The target is an archaeal glutamine amidotransferase domain-containing protein: MDENVLVLNVCKERLHGLEFVRPVEEILRQSKLDHETCHYKQLTERILNRCTHMIICGTSLRDNHFIEDVDKFRWLFDNFPDKPVLGICAGMQIIGVTFGEKLKKNQEIGYYHEKVSEDFLGLEKDFDEGEYEVWHLHNSYVDFSENAWKIFMRSSDAVHIPQAVKHKEKKIYGVLFHPEVRQKEMILEFVKNG

The starting binder is a nanobody, numbered sequentially along its chain: EVQLLESGGGEVQPGGSLRLSCAASGFTLSEYFMSWYRQAPGKQREWVSTILGLGETYYAESVKGRFTISRDNAKNTLYLQMSSLRAEDTAVYYCAKEPFGLFATVEDSGNVYWGQGTLVTVKP

All structures and outcomes described here are computed predictions, plausible but not verified by measurement.

## Design 1

Is the F33W, F100A, S109I variant predicted to be a poorer binder than the starting nanobody?

Result: No, a better one, and the changes are kept. Binder F33 lay against target E19 and W135; W33 keeps W135, reaches V181 and hydrogen-bonds to E19, which phenylalanine's ring cannot do. A100 gives up target F20, P23 and E180, retaining V181, while position 109 still makes no steady contact. The pose shifts, and binder Y37 gains a hydrogen bond to target R182. No single change can take the credit.

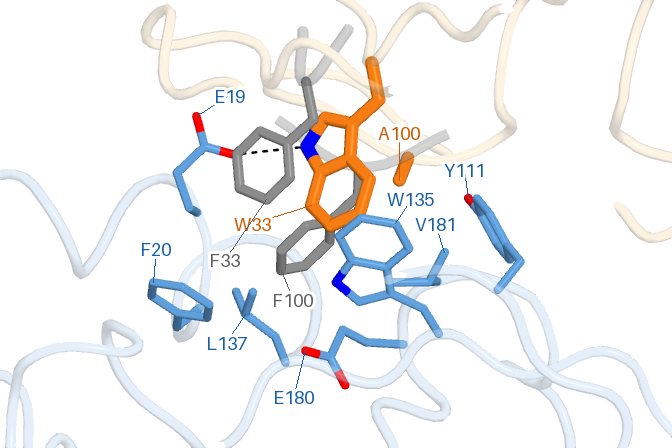
F33W and F100A near target E19, W135 and V181, with old side chains gray, new ones orange and target residues blue. The close-ups each come from a single predicted structure, whose polar contacts are dashed; a bond that most other predictions lack is treated as absent in the text.

## Design 2

Is the E98H, P99Y, L102F variant predicted to bind worse than the best design so far?

Result: Yes, far worse. Binder E98 had a salt bridge to target R182 and a hydrogen bond to Y111, P99 met R182 and K184, and L102 touched L18. The variant cannot be placed reliably, so the lost charge pair is only a possible cause.

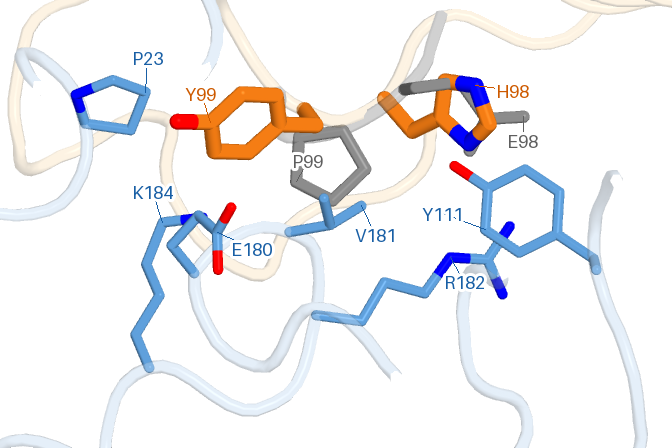
E98H and P99Y laid onto the earlier pose, near target Y111, R182 and K184.

## Design 3

Which label fits the prediction for G53S, F103S and V112P: beneficial, detrimental or neutral?

Result: Beneficial, and all three carry forward. Binder S53 keeps the backbone hydrogen bond to target E19, P112 rests against R182 as valine did, and position 103 has no lasting contact either way. Binder D108 gains a backbone hydrogen bond to target K184, perhaps because proline stiffens their shared loop, CDR3.

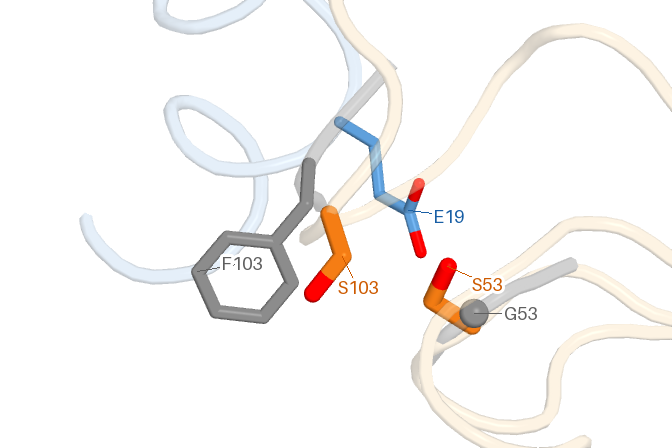
G53S and F103S, shown with target E19.

## Design 4

If you tried S53G and L102V, what outcome for binding would you anticipate?

Result: A predicted decline. Binder position 53 still bonds to target E19 through its backbone, and 102 still touches L18, so the contacts do not explain it.

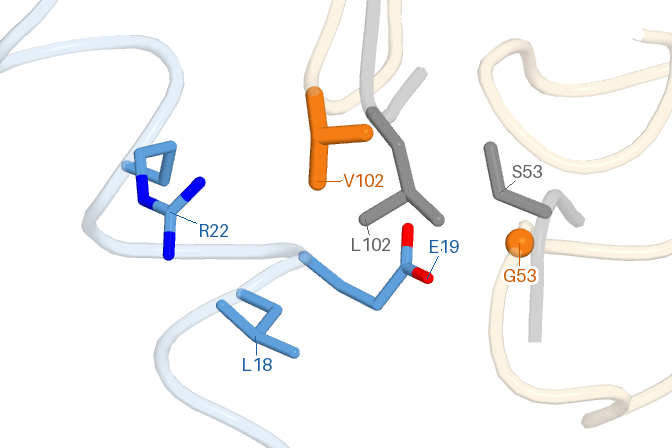
S53G and L102V beside target L18, E19 and R22.

## Design 5

In short, what is the expected effect of W33K, Y58F and T105A on binding?

Result: They are expected to diminish it greatly, and no dependable pose emerges. Binder W33 had engaged target E19, W135 and V181, Y58 had covered I109, W135 and L137, and T105 had touched Q30. Lysine could pair with E19 but may be a poor substitute for tryptophan's broad ring.

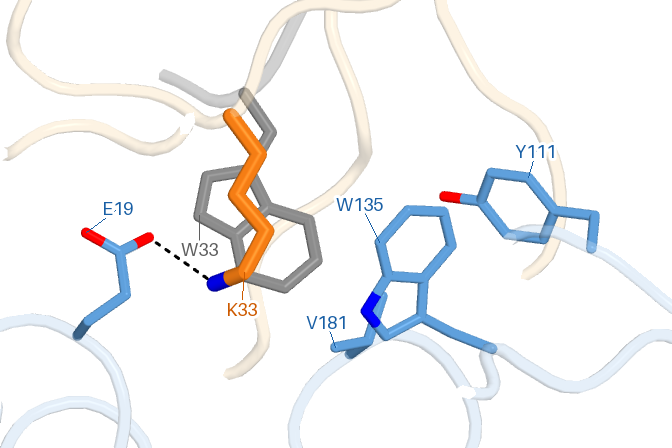
W33K among target E19, Y111, W135 and V181.

## Design 6

Is the L52H, Y58W, T105Q variant modelled as a poorer binder than the best design so far?

Result: Yes, a far poorer one. Binder H52 adds a hydrogen bond to target E19, which leucine only touched, but binder S53 and L54 lose their backbone bonds to it. W58 leaves target I109, W135 and L137 for L61, possibly because it is too large for tyrosine's place. Q105 loses hold of target Q30.

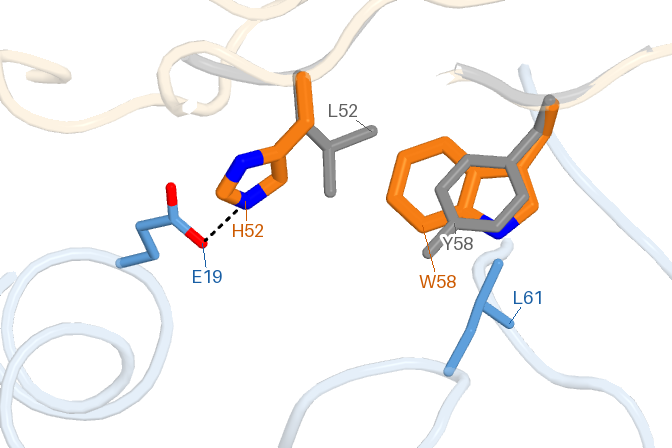
L52H and Y58W near target E19 and L61, with the old binder laid onto the new pose.

## Design 7

Is the A100F, T105V variant expected to bind worse than the best design so far?

Result: Yes, much worse. Binder F100 reaches target P23 and E180 as well as alanine's partner V181, and V105 preserves the contact with Q30. The contacts show no obvious cause: touching more of the target need not mean fitting better.

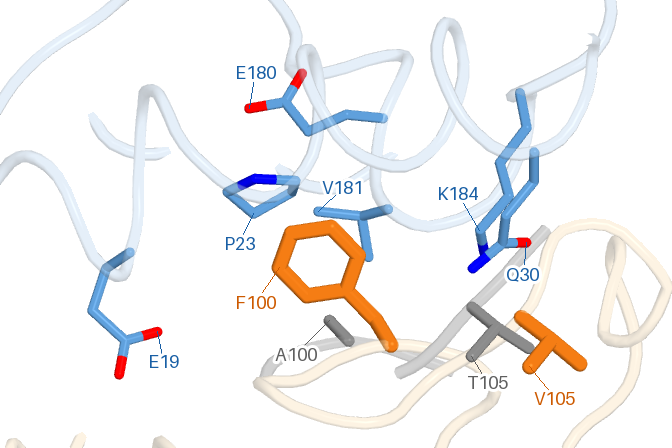
A100F and T105V with target P23, Q30, E180 and V181.

## Design 8

Would you label A100F with E107D beneficial, detrimental or neutral?

Result: Detrimental, by prediction. Binder F100 again adds target P23 and E180, while neither acid at 107 holds a steady contact. Two losses sharing A100F suggest that a large ring suits this spot poorly, though neither isolates it.

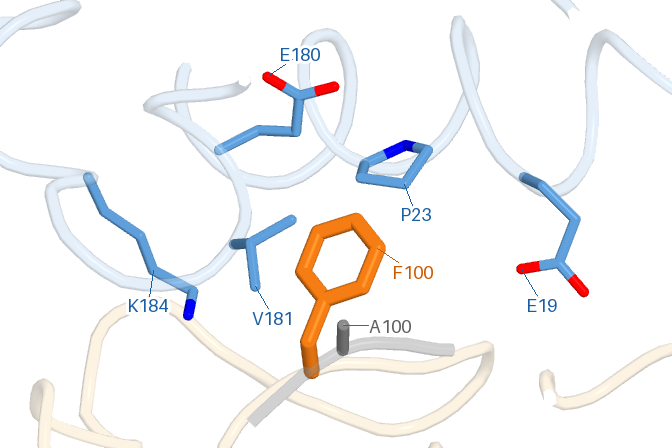
A100F near target P23, E180 and V181.

## Design 9

What would you anticipate for binding if you tried L54V, E98S and T105I?

Result: A steep predicted decline, with no trustworthy placement of the binder. Previously, binder L54 met target L18 and E19, E98 held Y111 and R182, and T105 touched Q30. Short, uncharged serine cannot replace the salt bridge to R182, which may contribute.

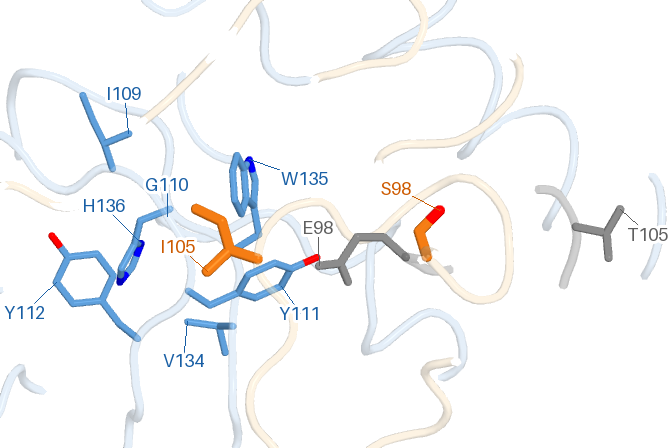
E98S and T105I laid onto the earlier pose, with target I109, Y111 and W135.

## Design 10

Briefly, how are W33F, L54V and V106M expected to affect binding?

Result: They are expected to have little effect, and are not kept. In a shifted pose, binder F33 loses the hydrogen bond to target E19 but stays against W135. V54 exchanges target L18 for L15, keeping its backbone bond to E19. M106 loses the backbone bond to target Q30 but reaches I27 and K184. Gains and losses seem to cancel.

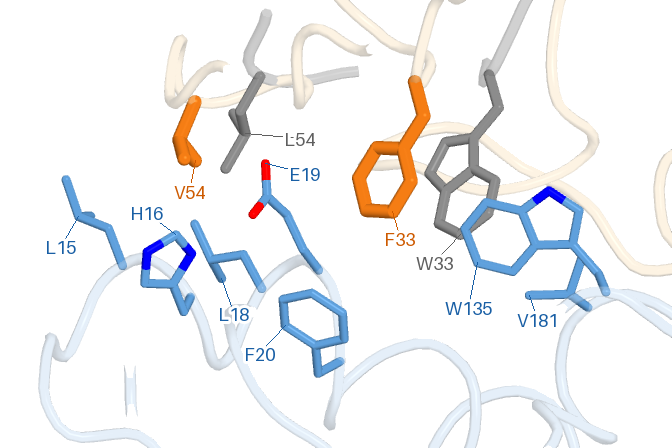
W33F and L54V near target L15, L18, E19 and W135.

## Design 11

Is the W33V, A100Y variant predicted to be a poorer binder than the best design so far?

Result: Yes, by a wide margin. Binder V33 only grazes target E19 and loses W135 and V181. Y100 spreads from target V181 across E19, F20, P23 and W135, and hydrogen-bonds to E180. The pose moves, taking binder W47 off target Y111 and W135. A ring at 100 apparently cannot replace one at 33.

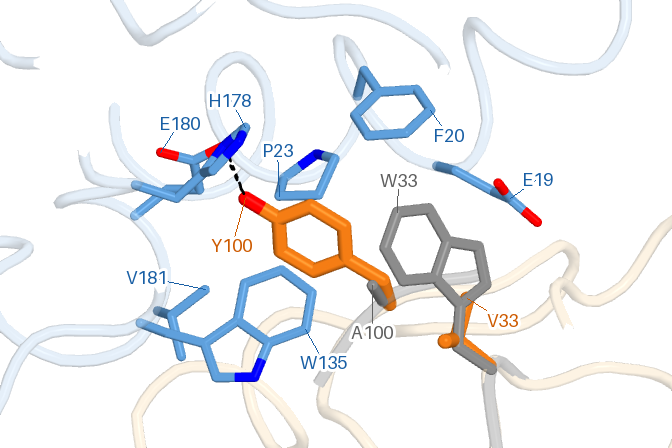
W33V and A100Y near target E19, W135 and E180, with the old binder laid onto the new pose.

## Design 12

Is the T50V, V106T variant computed to bind worse than the best design so far?

Result: Yes, worse. Binder V50 touches target W135 as threonine did, while T106 keeps its backbone bond to Q30, adds another hydrogen bond there and reaches I27 and K184. Despite further gains elsewhere, binder W33, W47 and L52 lose target V181, Y111 and E19 respectively, which may matter more.

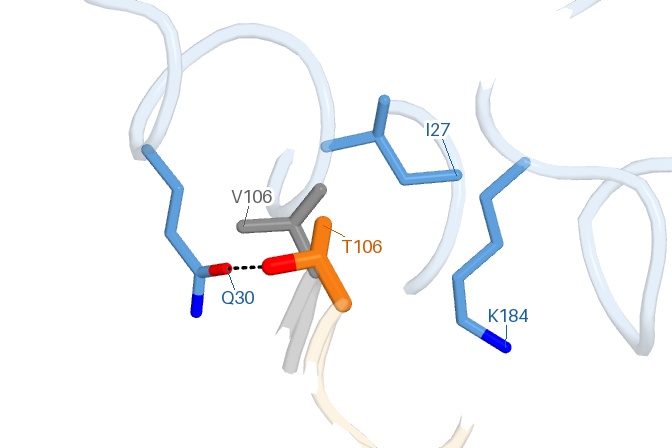
V106T beside target I27, Q30 and K184.

## Design 13

Are D108E and N111D together predicted to be beneficial, detrimental or neutral?

Result: Beneficial, and both are kept. Binder E108 retains the backbone bond to target K184. N111 had brushed target R182, whereas D111 sits near E133, normally an unfavorable meeting of like charges. The gain may come from their neighbors: binder I109 now lies against K184, and G110 bonds backbone to backbone with R182. Binder S53's bond to target E19 and T105's contact with Q30 disappear.

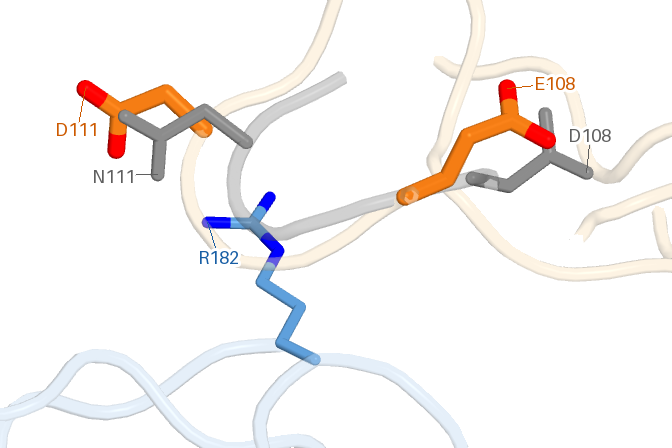
D108E and N111D, shown with target R182.

## Design 14

If you made E56S, E107S and I109L, what would you expect of binding?

Result: A modelled decline. Binder S56 loses the salt bridge to target R62, S107 a faint contact with Q30, and L109 the contact with K184. The backbone bonds from binder E108 and G110 also go. Either the missing charge pair or a looser loop could be responsible.

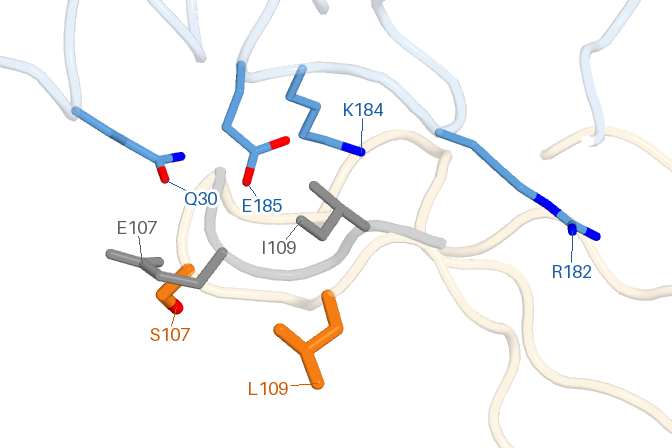
E107S and I109L near target Q30, R182 and K184.

## Design 15

What effect on binding is expected from E98I, P99L and L102F?

Result: They are expected to weaken it sharply. Binder I98 touches target Y111 and W135 but loses the hydrogen bond to Y111 and the salt bridge to R182. L99 makes only glancing contacts, without proline's backbone bond to K184. The pose shifts, and F102's closer hold on target L18, E19 and R22 apparently cannot compensate.

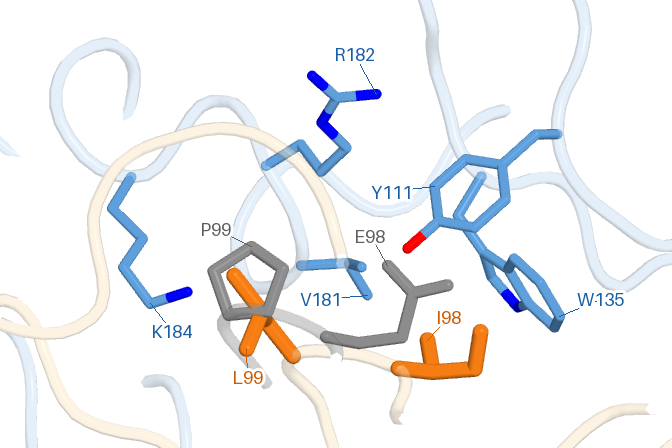
E98I and P99L among target Y111, W135, R182 and K184.

## Design 16

Is the L52M, I109S, P112V variant predicted to be a poorer binder than the best design so far?

Result: No, a roughly equivalent one, and it is not adopted. Binder M52 keeps target E19 and adds W135, while V112 meets R182 as proline did. S109 stays against target K184 and hydrogen-bonds to E185 and the backbones of R182 and K184, perhaps offsetting the lost backbone bond from binder E108.

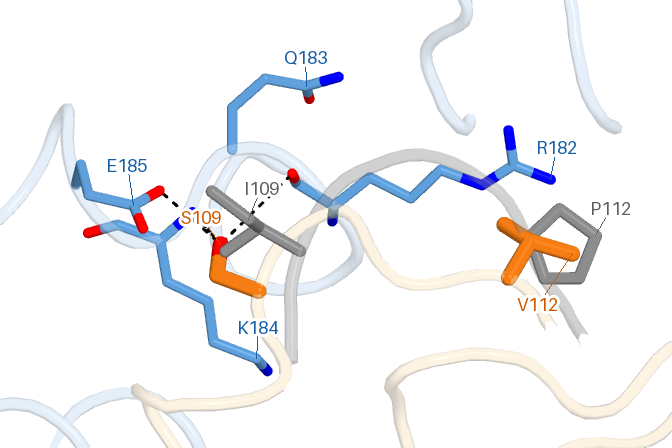
I109S and P112V beside target R182, K184 and E185.

## What this target wants

The overall best is design 13, predicted to bind far better than the start. It carries F33W, G53S, F100A, F103S, D108E, S109I, N111D and V112P.

Its sequence: EVQLLESGGGEVQPGGSLRLSCAASGFTLSEYWMSWYRQAPGKQREWVSTILSLGETYYAESVKGRFTISRDNAKNTLYLQMSSLRAEDTAVYYCAKEPAGLSATVEEIGDPYWGQGTLVTVKP

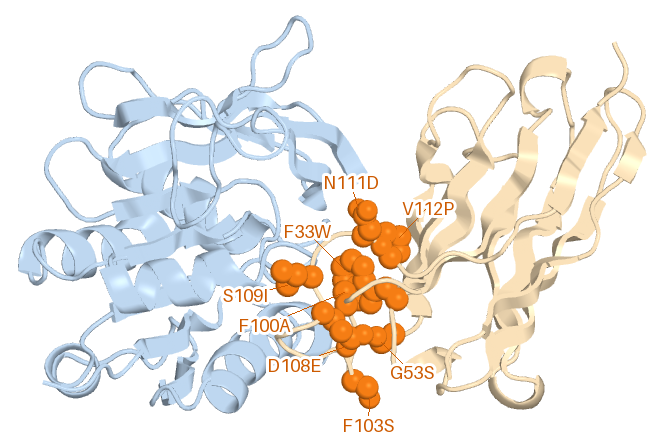
The final complex, with the target pale blue, the binder pale orange and changed side chains as orange spheres.

The predictions favor aromatic binder residues around target W135: W33, W47 and Y58. Target E19 takes hydrogen bonds from binder W33 and the L54 backbone. Acidic binder E98 and E56 pair with target R182 and R62, and binder Y37 also bonds to R182. Binder P99 and residues 108 to 110 hold target R182 and K184, largely through backbone bonds, while V106 meets I27 and Q30. Alongside W33, small alanine appears preferable at binder position 100.

The predictions argue against losing the binder's ring at 33, enlarging it at 58, adding one at 100 or removing the acid at 98. Each of these changes came with others, so the lessons remain inferences.